Side-chain replacements in a minibinder against an HPt domain-containing protein

Target, an HPt domain-containing protein from Rhodobacterales (possibly a single domain of it): MIDWTKVTELADDIGHDSLEEVLDLFLQDVETAMQTIALAEDLEAALHFVKGCALNLGFAAFADLCSEGEARAARGDPDSVDIAGLARAYRESRDLFLSEYRARLAA

Starting minibinder, 71 residues: SREKLLRYLQRQVGIAPEEIQVGSPEDVEENTEILRELAYDRFGDSLDPQDVEAKVFMYRLILKALYRMQN

The two are predicted to dock like this:
Amino acid sequence: MIDWTKVTELADDIGHDSLEEVLDLFLQDVETAMQTIALAEDLEAALHFVKGCALNLGFAAFADLCSEGEARAARGDPDSVDIAGLARAYRESRDLFLSEYRARLAA
Amino acid sequence: SREKLLRYLQRQVGIAPEEIQVGSPEDVEENTEILRELAYDRFGDSLDPQDVEAKVFMYRLILKALYRMQN
């Protein structure tokens, strides 16, 4: 699920014409972080960072999963974090966002 | 638009648009650190550090966008 209220507020703040540029840069940076997340020395910190980044564009469902992984790592159980599942959830959120944001912001 | 991106940063942390320099990748990094300091000054008493860092992440993306618009 995407928090479209958050997305609309951001678009209003930075200009709808600038949102696509910021989105492109957001996706580049988050995907880089996800590509290396399994190798992170501090998985808790890495998931915390990715969660915060995701919330900026309203990736609420993905952020919730990052928060669950963060909590597992914080409890000393980093091996229980489903990295592949997080990667799938990110891609699903990304695809949904890209398919809908133009229509959502045009309303 | 470049103007709205600069105004967003000004509304967030009070930085004057004239103080923002994004002529090189090194400028983006330096200005990110300036914005981080301002963000902690403004929000550090009311937000957890992770929430401040999420704001700084957005500010960095905006600086990168400004850099791309200039080059």

The site was mostly helical. The binder's first helix lay against target Asp13, Ile14 and Ser18. Its third helix covered a hydrophobic surface formed by target Val22, Leu25, Phe26, Phe49 and Cys53, bordered by His48, Asn56 and the acidic Glu21, Asp24 and Asp29.

All structures and binding effects described here were computed, not measured. Each trial made replacements in the parent, the best binder up to that point.

Trial 1. Changing phenylalanine 57 to tyrosine left predicted affinity about the same. The ring, on the third helix, still lay against target Phe49 and Cys53, and it gained a hydrogen bond to Asp29 while losing Phe26. The polar gain may have offset the lost packing. The parent was kept.

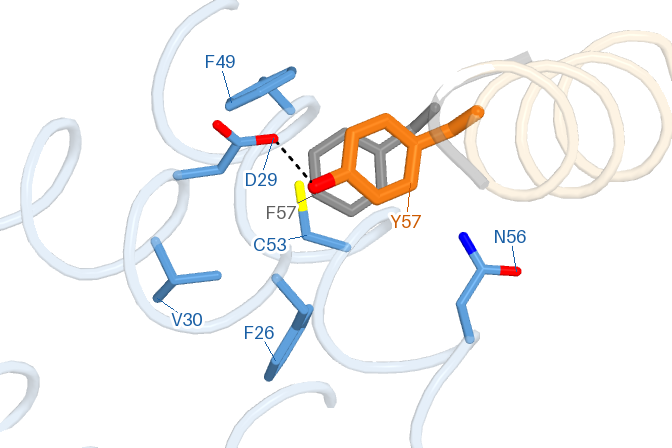
Phenylalanine 57 to tyrosine, with the old side chain in gray, the new one in orange and target residues, including Phe26, Asp29 and Phe49, in blue. Throughout, dashed lines are the polar contacts of just the one model drawn; the text counts only contacts that most of the models share.

Trial 2. The replacement of tyrosine 8 to leucine, in the first helix, matched the parent in silico and was not adopted. Leucine held target Ile14 but let go of Asp13. The binder shifted, moving its Ser1 from target Asp17 and Ser18 to Glu21. A smaller hydrophobic side chain apparently sufficed here.

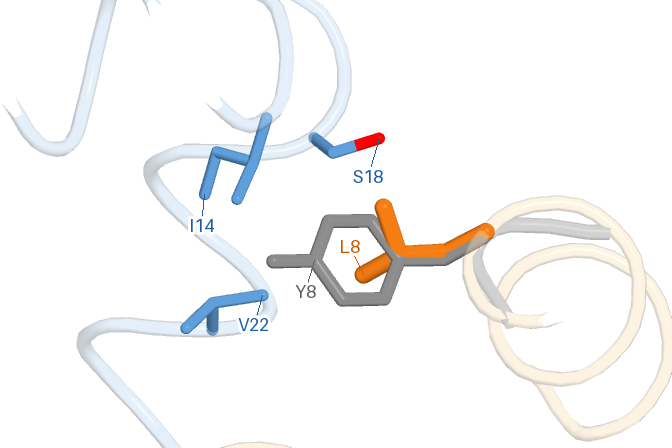
Tyrosine 8 to leucine near target Ile14, Ser18 and Val22, with the old binder laid onto the new pose.

Trial 3. Changing tyrosine 8 to glutamate sharply decreased predicted affinity. Tyrosine had rested on target Asp13 and Ile14, whereas the variant could not be placed reliably. A carboxylate would plausibly be repelled by Asp13 and cover the nonpolar Ile14 poorly. The parent stayed.

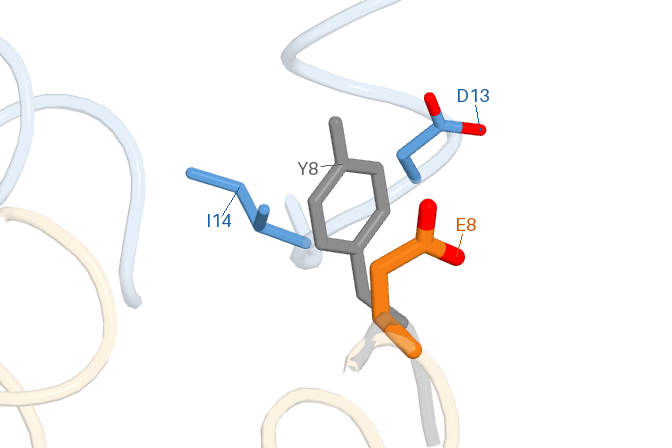
Tyrosine 8 to glutamate, with target Asp13 and Ile14.

Trial 4. Together, leucine 5 to methionine and glutamine 50 to glutamate made little difference in silico, and neither was kept. Methionine met target Ile14 and Ser18, as leucine had. On the third helix, Glu50 reached beyond target His48 to Ala45 and Phe49, but there were losses elsewhere, including the contact of binder Leu61 with target Val22.

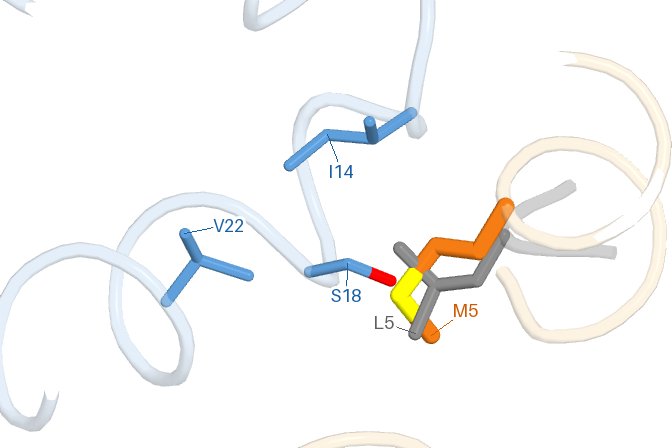
Leucine 5 to methionine, with target Ile14, Ser18 and Val22.

Trial 5. Predicted affinity held steady on changing phenylalanine 57 to serine. The ring had covered target Phe26, Asp29, Phe49 and Cys53, while serine only grazed Cys53 and Asn56. The contacts did not explain why so much packing could be spared. The parent remained in place.

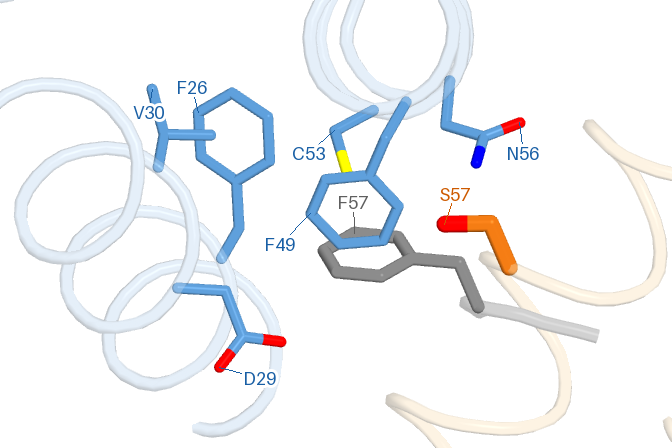
Phenylalanine 57 to serine, with target Phe26, Phe49, Cys53 and Asn56.

Trial 6. A variant combining serine 1 to tyrosine and phenylalanine 57 to tryptophan underperformed the parent in silico and was dropped. At the binder's N-terminus, backbone hydrogen bonds to target Asp17 and Ser18 gave way to packing against Asp17. Tryptophan kept target Phe26, Phe49 and Cys53 and exchanged Asp29 for Val30. The lost bonds, the bulkier ring or both could have been responsible.

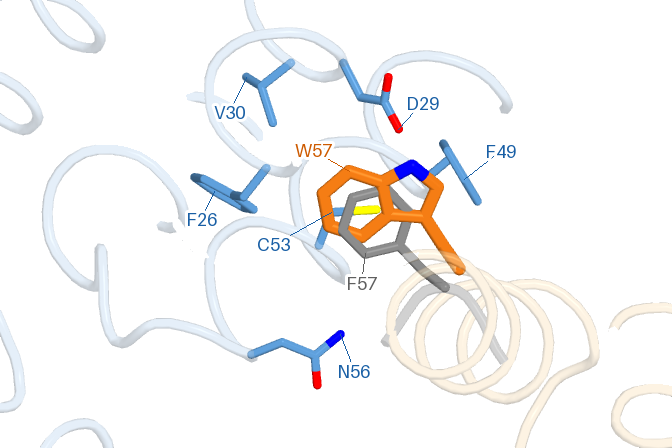
Phenylalanine 57 to tryptophan, with target Phe26, Val30, Phe49 and Cys53.

Trial 7. Pairing arginine 11 to glutamate with phenylalanine 57 to tyrosine gave about the same predicted affinity, so the parent stood. Binder Arg11 had formed a salt bridge and a hydrogen bond with target Asp13, but glutamate found no lasting partner. Tyr57 again bonded to target Asp29. As tyrosine alone had been neutral, the arginine's contacts appeared dispensable.

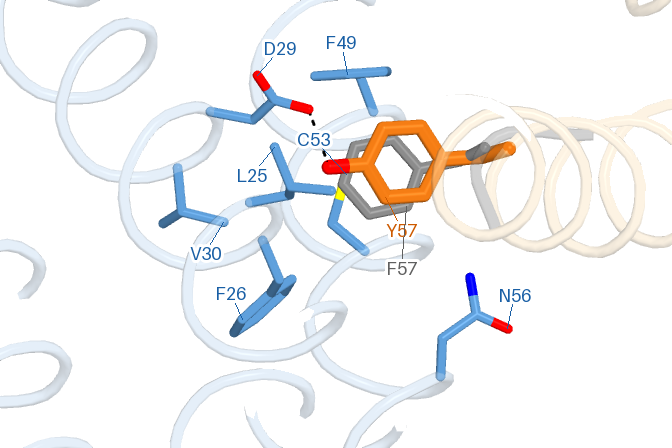
Phenylalanine 57 to tyrosine, with target Leu25, Asp29, Phe49 and Cys53.

Trial 8. Changing alanine 65 to valine, in the third helix, produced a tie in silico. Alanine had only skimmed the target, and valine settled against its Glu21 and Val22. However, binder Leu61 lost target Val22, and binder Arg68 lost its salt bridge to target Asp24. Contact seemed merely redistributed, and alanine was retained.

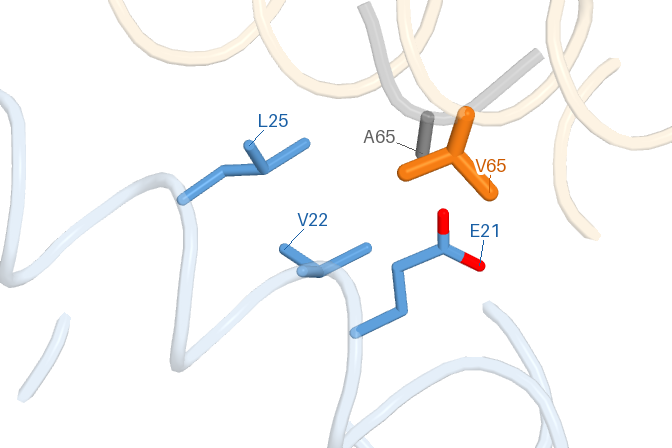
Alanine 65 to valine, with target Glu21, Val22 and Leu25.

Trial 9. The replacement of methionine 69 to arginine hardly moved predicted affinity and was set aside. Near the binder's C-terminus, methionine had brushed target Ser18, whereas arginine hydrogen-bonded to it and to the backbone of Asp17. Such peripheral bonds compete with water, which may explain the lack of benefit.

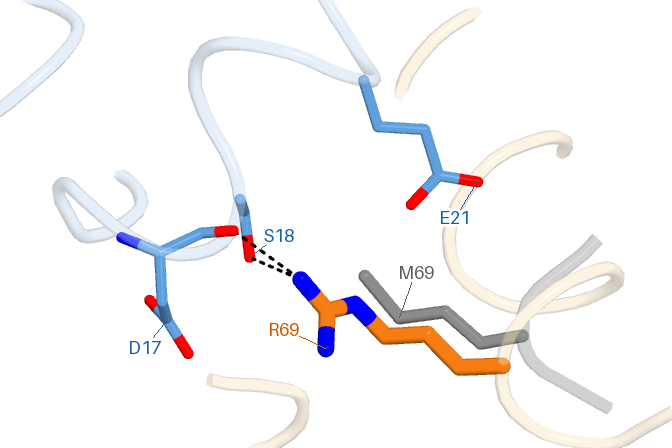
Methionine 69 to arginine, with target Asp17, Ser18 and Glu21.

Trial 10. With serine 1 to arginine and phenylalanine 57 to tyrosine, the binder performed like the parent in silico and did not replace it. Arg1 lacked the backbone hydrogen bonds to target Asp17 and Ser18. Tyr57 bonded to target Asp29, while binder Lys64 lost its salt bridge there. The N-terminal bonds therefore did not look essential.

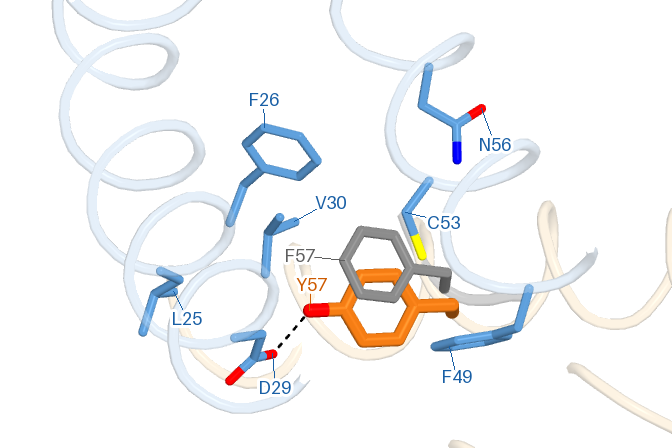
Phenylalanine 57 to tyrosine, with target Phe26, Asp29, Phe49 and Cys53.

Trial 11. Predicted affinity decreased on changing methionine 58 to asparagine. From the third helix, methionine had pressed against target Asn56, but the shorter, polar asparagine scarcely reached it or Phe26. Binder Ala54 also lost target Gly52 and its backbone hydrogen bond to Asn56, suggesting a looser local fit. Methionine stayed.

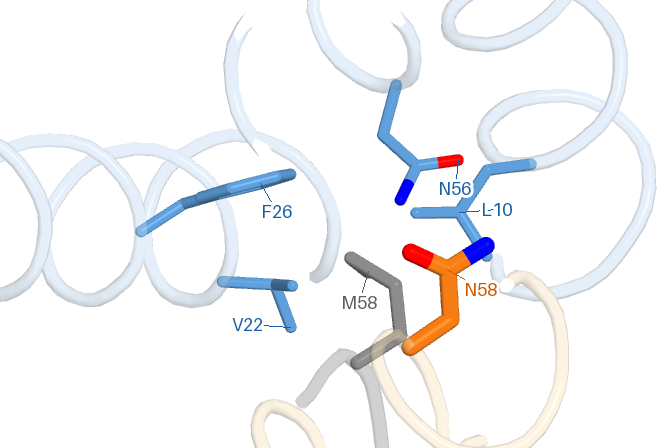
Methionine 58 to asparagine, with target Leu10, Val22, Phe26 and Asn56.

Trial 12. Changing lysine 4 to arginine, in the first helix, was neutral in silico and was not carried forward. Arginine preserved the contact with target Ile14 and added Gly15 and a hydrogen bond to the backbone of Asp12. As in trial 9, extra bonding at the rim seemed to be worth little.

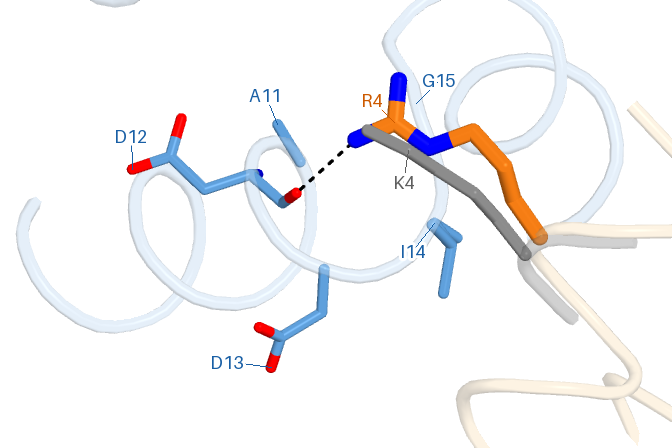
Lysine 4 to arginine, with target Asp12, Ile14 and Gly15.

Trial 13. The replacement of methionine 58 to valine underperformed in silico, leaving the parent unchanged. Valine still touched target Asn56, but binder Ala54 lost target Gly52 and binder Arg11 lost its salt bridge to target Asp13. Since polar and nonpolar substitutes had both fallen short, methionine's length and flexibility probably mattered.

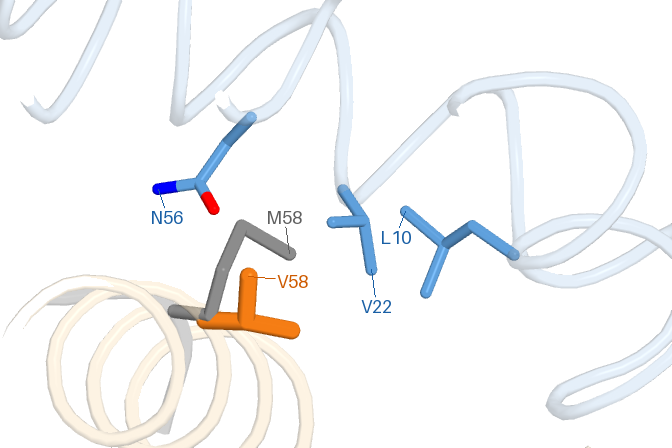
Methionine 58 to valine, with target Leu10, Val22 and Asn56.

Trial 14. Changing leucine 61 to valine greatly increased predicted affinity, and the variant became the parent. Valine, in the middle of the third helix, touched target Val22, Leu25 and Phe26 just as leucine had. The gains came from its neighbors: binder Met58 now reached target Phe26, and binder Ile62 reached target Val22. The smaller side chain may have let the helix sit more snugly, outweighing the contacts that binder Lys64 and Arg68 lost with target Leu25 and Asp24.

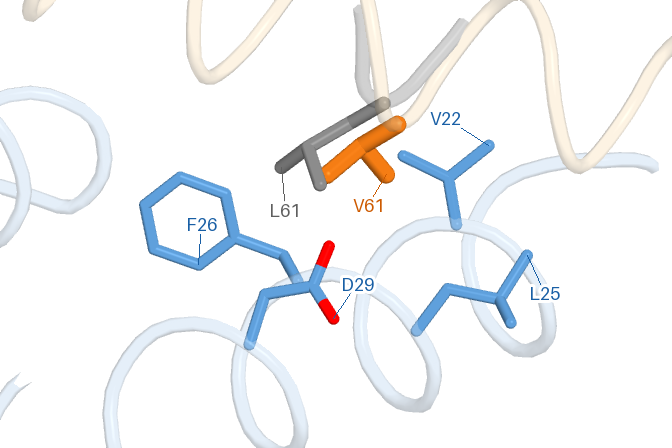
Leucine 61 to valine, with target Val22, Leu25, Phe26 and Asp29.

Trial 15. Combining lysine 4 to histidine with lysine 64 to arginine left predicted affinity level with the new parent. His4 added target Gly15 to the existing Ile14 contact, and Arg64 kept the salt bridge to target Asp29 while leaning on Leu25. Both largely reproduced the roles of the lysines, and neither was adopted.

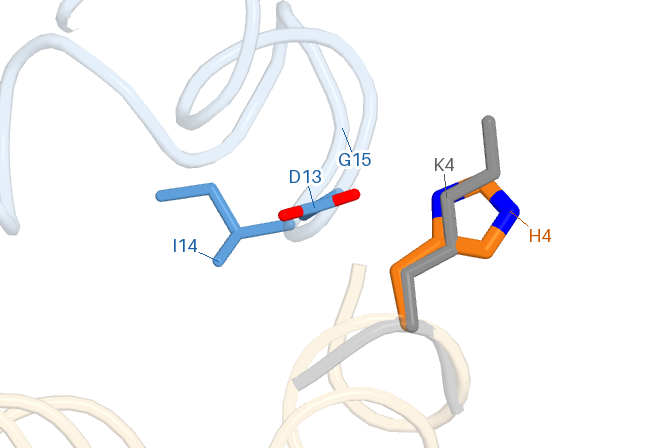
Lysine 4 to histidine, with target Asp13, Ile14 and Gly15.

Trial 16. Changing arginine 11 to lysine had no clear effect in silico, and the parent was retained. Despite its positive charge, lysine maintained neither the salt bridge nor the hydrogen bond with target Asp13. This supported the inference from trial 7 that the pairing contributed little.

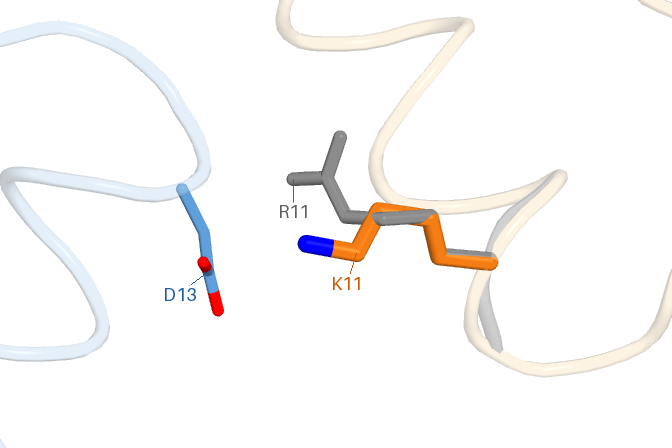
Arginine 11 to lysine, with target Asp13.

Trial 17. A variant carrying tyrosine 8 to aspartate and arginine 60 to histidine underperformed by a wide margin in silico and was discarded. The binder shifted, with its Asp8 keeping target Ile14, leaving Asp13 and bonding to Ser18. On the third helix, His60 lacked arginine's salt bridge to target Asp29. An acid at position 8 echoed trial 3, but the two effects could not be separated.

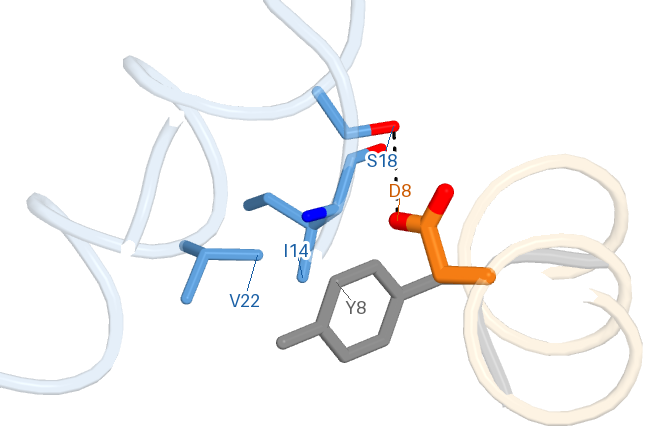
Tyrosine 8 to aspartate near target Ile14, Ser18 and Val22, with the old binder laid onto the new pose.

Trial 18. Together, leucine 5 to methionine and glutamine 50 to isoleucine outperformed the parent in silico, and both were carried forward. Met5 touched target Ser18 as well as Ile14, and binder Ser1 gained a backbone hydrogen bond to target Ile14. Ile50 spread from target His48 to Ala45 and Phe49. Glutamate had reached the same residues alongside Met5 in trial 4 without benefit, so a nonpolar side chain may have suited this patch better. The parents differed, however, and the credit belonged to the pair.

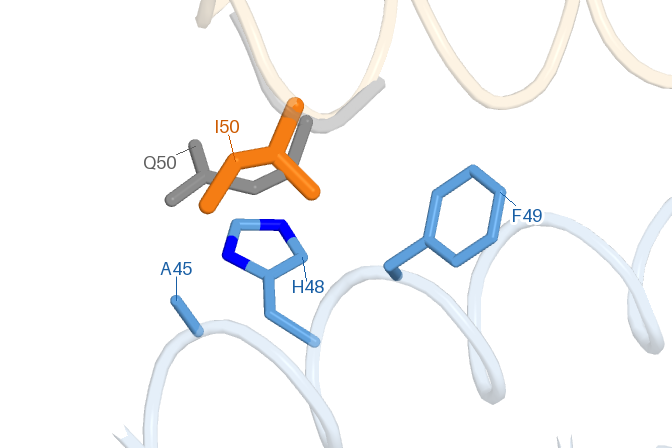
Glutamine 50 to isoleucine, with target Ala45, His48 and Phe49.

Trial 19. Changing alanine 54 to glutamate decreased predicted affinity, so alanine was kept. It had nestled against target Gly52 and Cys53, with its backbone hydrogen-bonded to Asn56. Glutamate kept Gly52 and reached Phe49 but gave up Cys53 and the hydrogen bond. This close approach of helices probably left little room for a long, charged side chain.

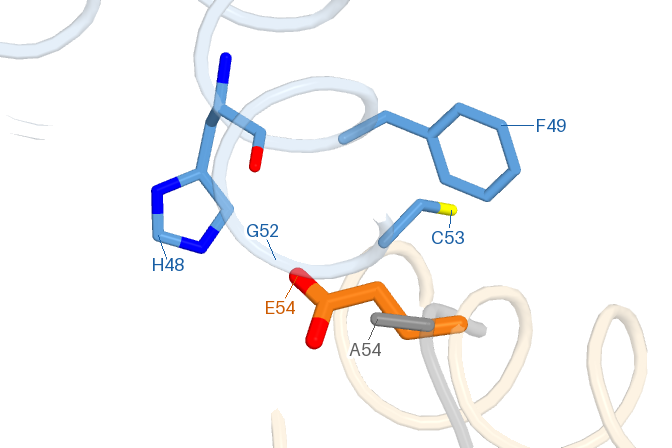
Alanine 54 to glutamate, with target His48, Phe49, Gly52 and Cys53.

The best design came from trial 18 and carried leucine 5 to methionine, glutamine 50 to isoleucine and leucine 61 to valine. It far outperformed the starting binder in silico, and its interface was predicted with confidence.

Final sequence: SREKMLRYLQRQVGIAPEEIQVGSPEDVEENTEILRELAYDRFGDSLDPIDVEAKVFMYRVILKALYRMQN

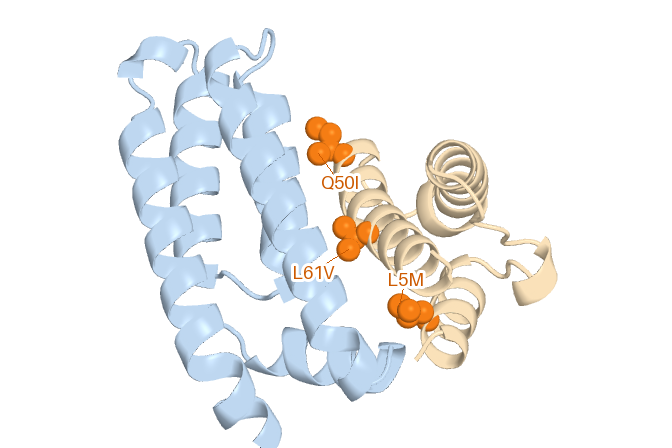
The final complex, with the target in pale blue, the binder in pale orange and the side chains that differ from the start as orange spheres.

Against this target, the predictions favored a closely fitted, nonpolar face on the binder's third helix. That meant a compact valine at position 61 against target Val22, Leu25 and Phe26, a long methionine at 58 reaching target Leu10, Phe26 and Asn56, and a small alanine at 54 opposite target Gly52. Isoleucine at 50, over target Ala45, His48 and Phe49, was favored jointly with methionine at 5. In the first helix, either tyrosine or leucine at 8 served to cover target Ile14.

Binder position 57 accepted phenylalanine, tyrosine or even serine. Binder Arg60, Lys64 and Arg68 complemented the target's acidic border, although added hydrogen bonds at the rim brought no predicted gain. The predictions argued against an acid at position 8, shorter side chains at 58 and glutamate at 54, and against tyrosine at 1 combined with tryptophan at 57.